# Fitting an antibody to a mixed surface on a DUF4926 protein

This site on a DUF4926 domain-containing protein from Spirochaetia sets hydrophobic side chains beside backbone polar groups and charges of both signs. A binder has to cover the greasy parts while compensating any polar group that it cuts off from water.

Target sequence: MALQPGDEKTLNRPTFLHEGVFVIQGTLVRVVEVADGGDEVVVEYTDKEGFPHYIKGIRPEELK

Starting antibody Fv: VH: EVQLVESGGGLVQPGGSLRLSCAASGFTDDDYEFSWVRQAPGKGLEWVASITSNGGTTDYADSVKGRFTISADTSKNTAYLQMNSLRAEDTAVYYCARADQGPPNFLLWGQGTLVTVSS VL: DIQMTQSPSSLSASVGDRVTITCRASQDIRDELAWYQQKPGKAPKLLIYSADSLQSGVPSRFSGSGSGTDFTLTISSLQPEDFATYYCQQLHSNTYTFGQGTKVEIK

This is the structural model for those sequences.
């Protein structure tokens, strides 16, 4: 149940903008950091050109 | 070079049906979301429905649930809005919008297509 | 659905004025709010995302603030091209509701 770095999940939240980039609902992401006693995680997605993007403040219920 | 073109609007009687299309050209991204947003004459914007490329997740405004169906054909890069049981209050310009994750990242709106529901 | 209420519904202003438009959400939406500008006969244009982040290509006289339920769009010095209708939109829930709009007119 607890998220850990390396977990691969899909975003289960509405499409949103992060640093000028749309992050589409259902995007495959990887947990790279667990913060705040497990209340928030940092996730990574890799774009089609191979560049990683890091999103802070993701709550566990926003991943499935 | 990227373009969204709505089509399928027109005059229809109450209780009738129309199918709107939103054809996207010049796009290369696999991660996107289509939305339909409508605007009644002289009124504000109203979000209608959305569909994502990832898993085909759909959502609808309460005002259209059970009457409208959003769909997409990824092979044709086109979203559709099937509108059934049309009412006078559905009269509006219907815009499609597409948010692409990218790169390139962008939000693009079409020009709109007019739907008039009148007897 | 999350209801978005804009204030005022319309306002009259002169070139050079500071204009403030507010938007209130019916529940906490964090910072997940966008502001759009729409001119007659045109599709809306995104100005602000994530409550306070300026979209690329948008003049710096536009700014956004707020979080939770209360949000503000500010135009620091109104220009002739800014006479338009402005909308907020929440992106917190999957039912991306808009506010009713604020028309900014020349005085």
């Amino acid at each position: 149940m607890a998220l850990q770095p390396g977990d691969e999940k899909t975003l289960n939240r509405p499409t949103f903008l992060h640093e000028g980039v749309f992050v589409i609902q259902g995007t495959l992401v990887r947990v790279v950091e667990v913060a705040d006693g497990g209340d928030e995680v940092v996730v990574e997605y890799t774009d089609k050109e191979g560049f990683p993007h890091y999103i802070k403040g993701i709550r566990p219920e926003e991943l499935k | 070079e990227v373009q969204l073109v709505e089509s399928g609007g027109g005059l229809v009687q109450p209780g009738g049906s129309l199918r709107l299309s939103c054809a996207a050209s010049g796009f290369t991204d696999d991660d996107y979301e289509f939305s339909w947003v409508r605007q009644a004459p002289g009124k504000g914007l109203e979000w209608v429905a959305s569909i994502t490329s990832n898993g085909g997740t759909t959502d609808y405004a309460d005002s259209v649930k059970g009457r409208f169906t959003i769909s997409a054909d990824t092979s044709k890069n086109t979203a559709y809005l099937q509108m059934n049981s049309l009412r006078a209050e559905d009269t509006a310009v219907y815009y499609c919008a597409r948010a692409d994750q990218g790169p390139p990242n962008f939000l693009l709106w079409g020009q709109g297509t007019l739907v008039t529901v009148s007897s | 659905d999350i209801q978005m209420t804009q204030s005022p519904s319309s306002l009259s202003a002169s070139v050079g004025d500071r204009v403030t438009i507010t938007c209130r959400a019916s529940q906490d939406i964090r910072d997940e709010l966008a502001w759009y500008q729409q001119k007659p006969g045109k599709a809306p244009k995104l100005l602000i995302y994530s409550a306070d982040s300026l979209q690329s290509g948008v003049p710096s006289r536009f700014s956004g603030s707020g979080s939770g339920t209360d949000f503000t769009l500010t135009i620091s010095s109104l220009q002739p091209e800014d006479f338009a209708t402005y909308y907020c939109q929440q992106l917190h829930s999957n039912t991306y509701t808009f506010g009713q709009g604020t028309k900014v007119e020349i005085k």

All structures and binding outcomes here are computed predictions, untested by experiment. Numbering runs sequentially along each chain, not by an antibody convention. Each mutant is made from, and compared with, the working design, meaning the best so far.

## The CDR3 loops and their neighbours

Heavy-chain N54G/N105D is predicted to impair binding. Originally, heavy-chain N54 rests against target G26, and heavy-chain N105 against target V21 and F22. The mutant cannot be placed reliably. A carboxylate beside hydrophobic residues could be costly, but so could a loop loosened by glycine.

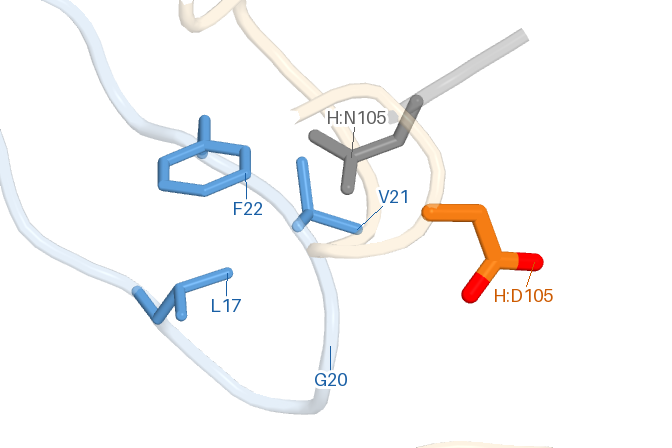
Heavy-chain N105D is laid onto the earlier pose, with the old side chain gray, the new one orange, and target L17, G20, V21 and F22 blue. Each close-up shows one of several predicted models, with close polar atoms joined by dashes; the description keeps to bonds found in a majority of the models.

Heavy-chain N105P with light-chain H92F/N94D/T95N leaves the score about level and is not kept. The proline lies against target G20 and F22, so asparagine appears replaceable here. Light-chain F92 hydrogen-bonds through its backbone to target R13, light-chain D94 meets target P14, and light-chain position 95 still has no lasting contact. Losing the salt bridge from light-chain R30 to target E62 may offset the gains.

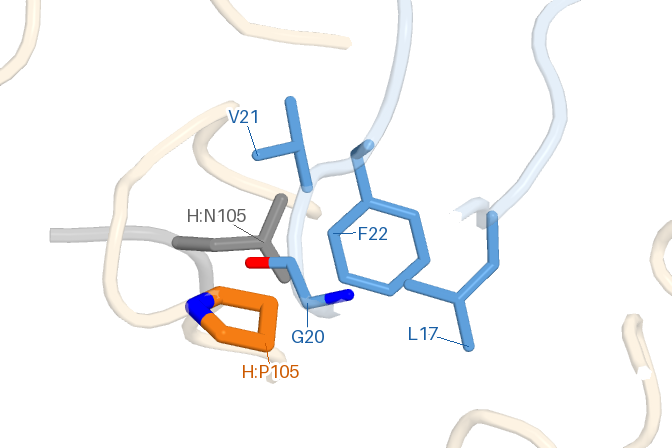
Heavy-chain N105P is shown with target L17, G20, V21 and F22.

Heavy-chain Y32N with light-chain L91F is inferior by the score. The tyrosine only grazes target I24, and the leucine target P14 and T15, yet their replacement leaves no dependable pose. These residues may support the antibody's own loops; their target contacts explain little.

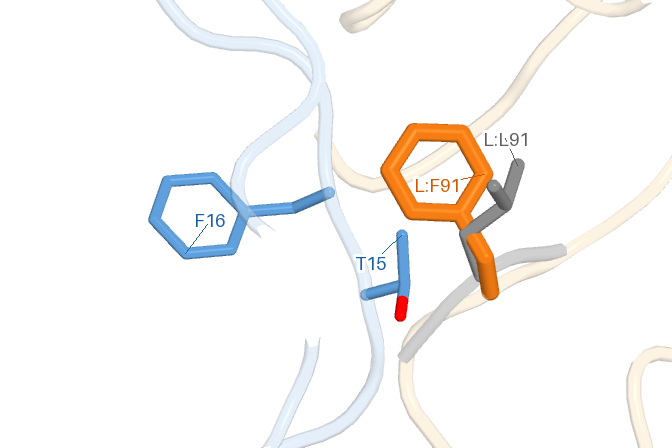
Light-chain L91F is overlaid on the earlier pose near target T15 and F16.

## The heavy chain around target I24 and T27

Heavy-chain D31W makes little difference to predicted binding. Where aspartate skims target I24, tryptophan covers I24, G26 and T27 and hydrogen-bonds to T27. However, heavy-chain Q101 loses its packing against target F22, suggesting a trade of one contact surface for another. The starting design stays.

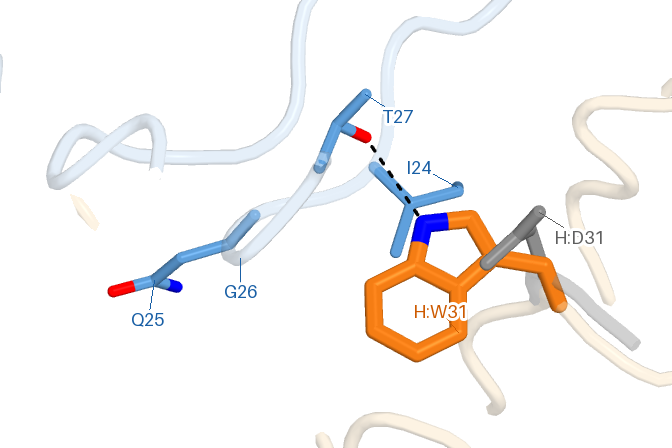
Heavy-chain D31W appears beside target I24, Q25, G26 and T27.

Heavy-chain Q101N is predicted to weaken binding. This CDR-H3 glutamine nestles among target F22, V23, I24 and Y45 and hydrogen-bonds to T27. Asparagine keeps the amide but is a methylene shorter, and the mutant has no trustworthy placement. Reach probably matters here, however conservative the substitution looks.

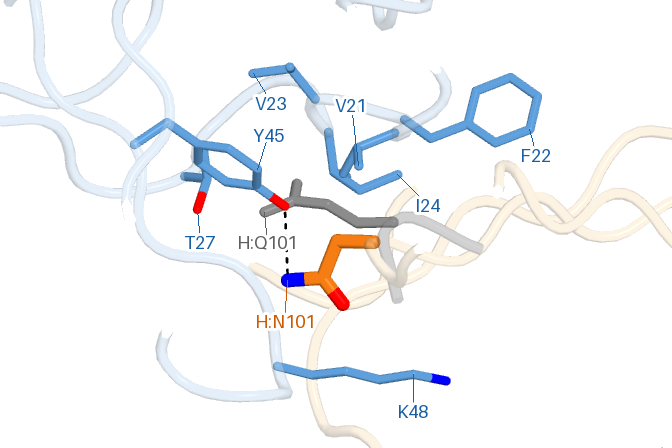
Heavy-chain Q101N is drawn with target F22, V23, I24, T27 and Y45.

## The loops facing target R13, P14 and Q25

Light-chain E32Y is predicted to improve binding and enters the working design. The CDR-L1 glutamate forms a salt bridge with target R13; tyrosine instead hydrogen-bonds to R13 and lies against both it and F16. Light-chain R30 and L91 also gain hydrogen bonds, to target G57 and R13 respectively. A ring can cover arginine's flat surface without the cost of stripping water from a carboxylate, which may explain the advantage.

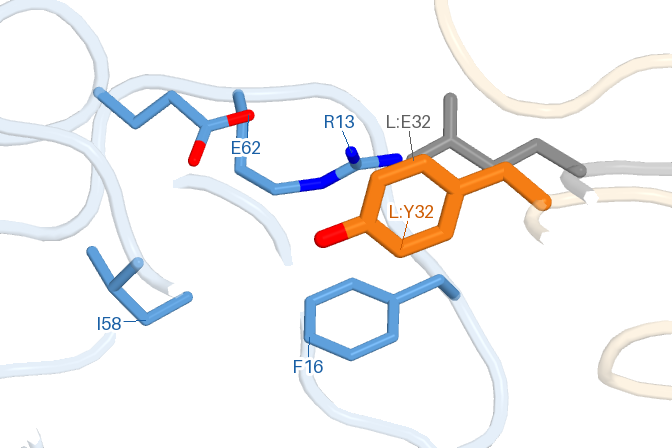
Light-chain E32Y is shown among target R13, F16, I58 and E62.

Light-chain H92K/Y96R is superior by the score, and both CDR-L3 substitutions are carried forward. The lysine, like the histidine, makes only glancing contact. The arginine preserves packing against target P14 and exchanges a hydrogen bond to the T15 backbone for one to Q25. Heavy-chain T52, T57 and D59 also engage target Q25, although heavy-chain Q101 loses hydrogen bonds. Enclosing that target glutamine plausibly helps, but neither substitution is tested alone.

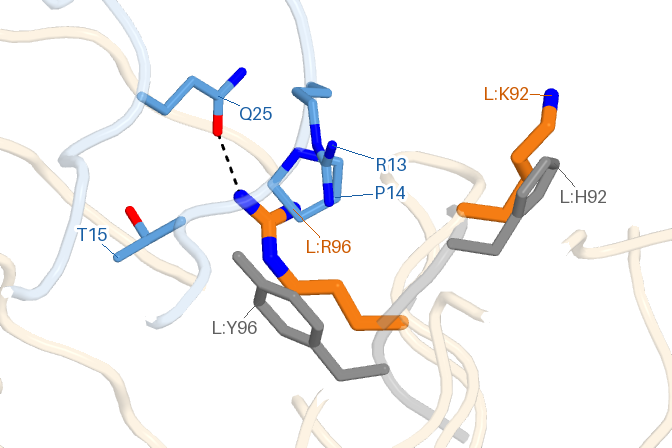
Light-chain H92K/Y96R appears with target R13, P14, T15 and Q25.

With heavy-chain N54Q, predicted binding is essentially unchanged, and the mutant is set aside. Either amide merely brushes the target around Q25 and G26, so extra length in CDR-H2 finds no firm partner in this setting.

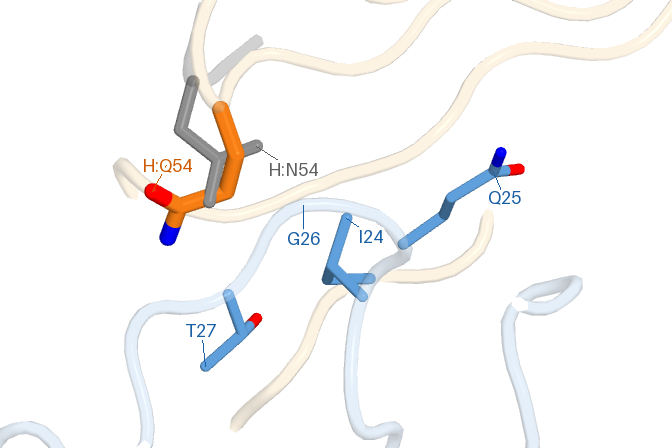
Heavy-chain N54Q is drawn beside target I24, Q25, G26 and T27.

Light-chain R96H is predicted to impair binding severely. Histidine still meets target P14 but loses the hydrogen bond to Q25, and light-chain L91 slips off target P14. Being shorter and mostly neutral, histidine is a poor mimic of arginine, though these contacts may not explain so large a drop.

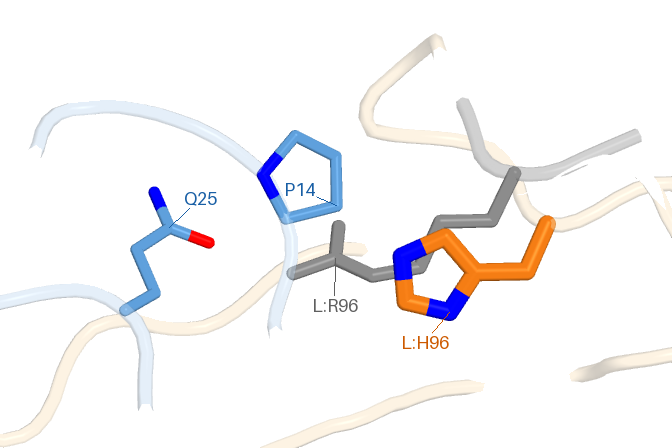
Light-chain R96H is shown with target P14 and Q25.

## Across the two chains

Heavy-chain L107E with light-chain Y32R is far inferior by the score. The leucine had covered target F22, and the tyrosine had hydrogen-bonded to target R13 and E62. No reliable pose emerges. A charge against the phenyl ring and repulsion from target R13 are both reasonable suspects.

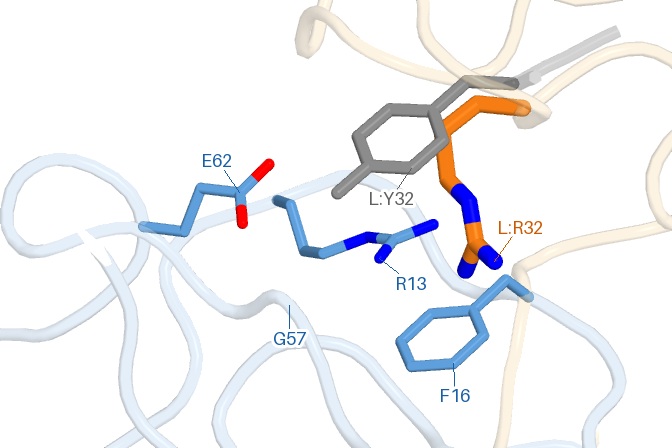
Light-chain Y32R is laid onto the earlier pose near target R13, F16, G57 and E62.

Predicted binding falls sharply with heavy-chain Q101N/G102L/F106R plus light-chain R96Y. Heavy-chain position 101 gives up packing and backbone pairing with target F22 for a hydrogen bond to Y45. The new leucine finds no stable contact, and the new arginine only skims target F22. The tyrosine retains target P14, but the network around Q25 comes apart. The result agrees with heavy-chain Q101N alone, although blame cannot be apportioned.

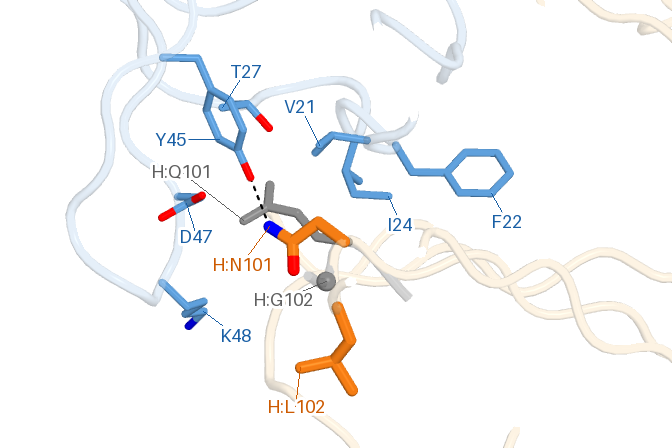
Heavy-chain Q101N/G102L appears with target V21, F22, Y45, D47 and K48.

Light-chain N94S/R96L scores about even with the working design and is not adopted. The serine stays peripheral, while leucine lies against target P14. The network around target Q25 is lost again, but heavy-chain Q101 and light-chain Y49 regain hydrogen bonds to target T27 and G20 respectively. That network therefore seems dispensable when other contacts compensate, and its loss is an incomplete explanation for the earlier drops.

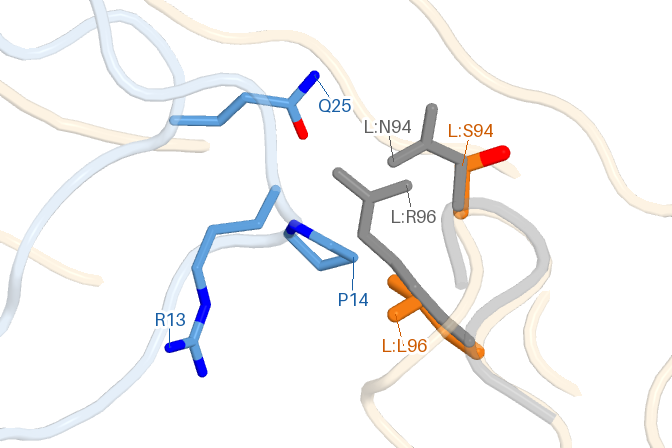
Light-chain N94S/R96L is drawn with target R13, P14 and Q25.

Heavy-chain E33W/F106W with light-chain L91K/N94S is predicted to impair binding greatly. The glutamate had hydrogen-bonded to target T15 and leaned on I24, and the leucine had covered target P14; the other replaced residues hardly reached the target. The mutant's placement is uncertain, so crowding by tryptophan or burial of lysine remains conjecture.

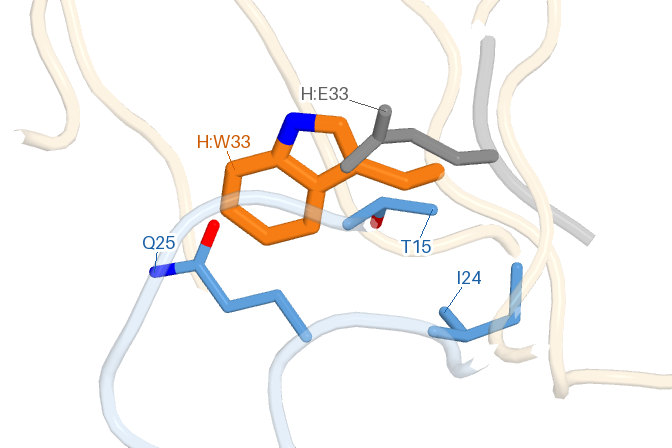
Heavy-chain E33W is overlaid on the earlier pose beside target T15, I24 and Q25.

## The heavy-chain loops from target D47 to Q25

Heavy-chain P103R is much inferior by the score. This CDR-H3 proline fits against target V21, D47 and E49. The nearby acids might seem to invite arginine, yet the mutant yields no credible pose. Proline's compact shape and restraint of the backbone probably matter more than a possible salt bridge.

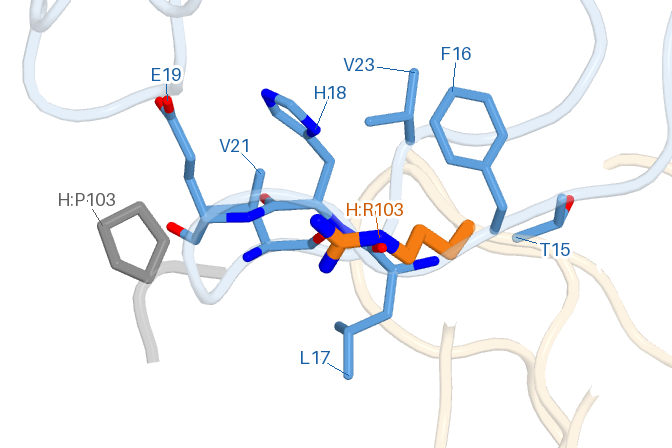
Heavy-chain P103R is laid onto the earlier pose near target L17, H18, E19 and V21.

Heavy-chain D31W/T52S/N54Q/F106K is predicted to improve binding and becomes the working design. The tryptophan now lies against target D47 and K48, as heavy-chain P103 releases target D47 and E49. Serine adds a hydrogen bond to the target Q25 backbone, glutamine settles onto target I24, G26 and T27, and lysine remains marginal near target F22. Heavy-chain D31W and N54Q were each neutral in earlier backgrounds. The smaller serine may let them fit differently, but no mutant isolates that effect.

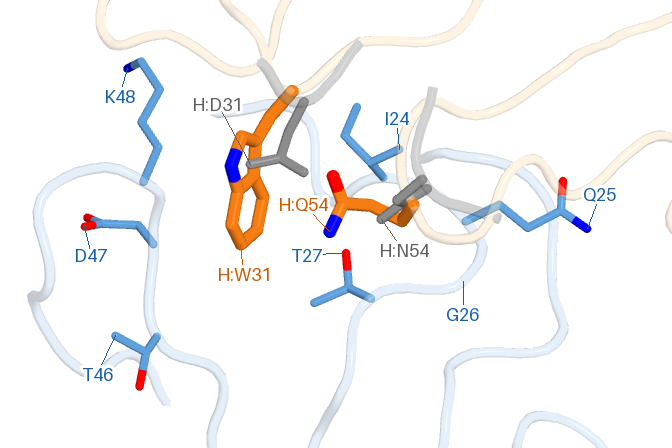
Heavy-chain D31W/N54Q is shown with target I24, G26, T27, D47 and K48.

By the score, heavy-chain S52E is inferior. Glutamate touches target I24 but gives up the hydrogen bond to the Q25 backbone, and heavy-chain W31 leaves target D47 and K48. A longer, charged side chain lacking serine's hydroxyl may shift the neighbouring loops.

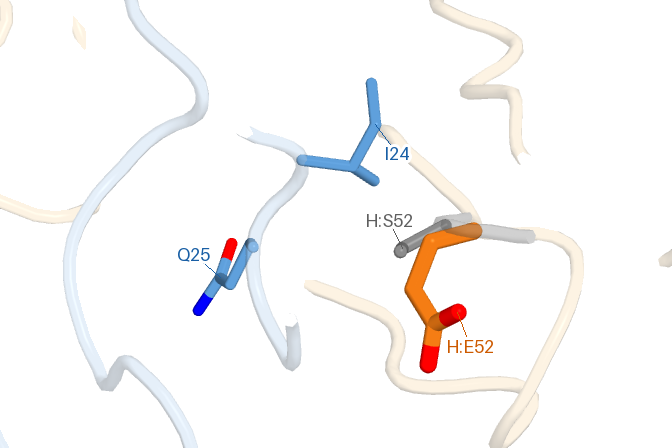
Heavy-chain S52E appears beside target I24 and Q25.

Heavy-chain T57S has no clear effect on predicted binding, and threonine stays. Removing the methyl group loosens contact with target Q25, which also loses a hydrogen bond from light-chain N94. These contacts appear to contribute little.

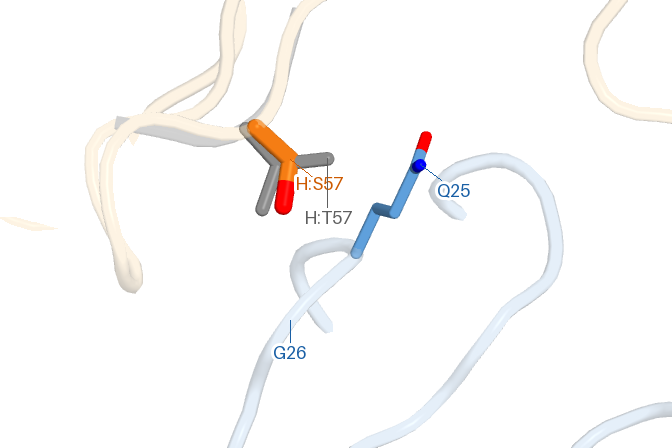
Heavy-chain T57S is drawn with target Q25 and G26.

## The whole interface

The best design combines heavy-chain D31W/T52S/N54Q/F106K with light-chain E32Y/H92K/Y96R. It is far superior to the start by the score, and its interface is predicted with confidence.

Final sequence: VH: EVQLVESGGGLVQPGGSLRLSCAASGFTDDWYEFSWVRQAPGKGLEWVASISSQGGTTDYADSVKGRFTISADTSKNTAYLQMNSLRAEDTAVYYCARADQGPPNKLLWGQGTLVTVSS VL: DIQMTQSPSSLSASVGDRVTITCRASQDIRDYLAWYQQKPGKAPKLLIYSADSLQSGVPSRFSGSGSGTDFTLTISSLQPEDFATYYCQQLKSNTRTFGQGTKVEIK

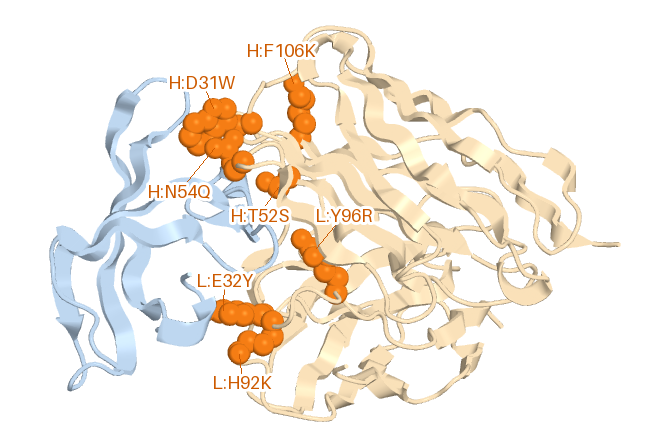
The final complex shows the target in pale blue and the binder in pale orange, with side chains that differ from the start as orange spheres.

The predictions favor a closely fitted CDR-H3 over target V21 and F22: glutamine's reach at heavy-chain 101, proline at 103 and, less certainly, a hydrophobic residue at 107. Beside target Q25 they favor a small hydroxyl at heavy-chain 52, in combination with heavy-chain W31, Q54 and K106. Heavy-chain E33 keeps its hydrogen bond to target T15, while heavy-chain 57 accepts threonine or serine.

On the light chain, they favor tyrosine at 32 against target R13. Light-chain 96 covers target P14 and is best served by arginine, or by leucine alongside light-chain S94, whereas histidine fares poorly.

They disfavor shortening heavy-chain Q101 and introducing charge at snug positions such as heavy-chain 52 and 103. Combined substitutions suggest similar caution at heavy-chain 105 and 107 and light-chain 32 and 91. On this surface, modelled binding appears to depend more on shape and hydrogen-bond geometry than on simply pairing opposite charges.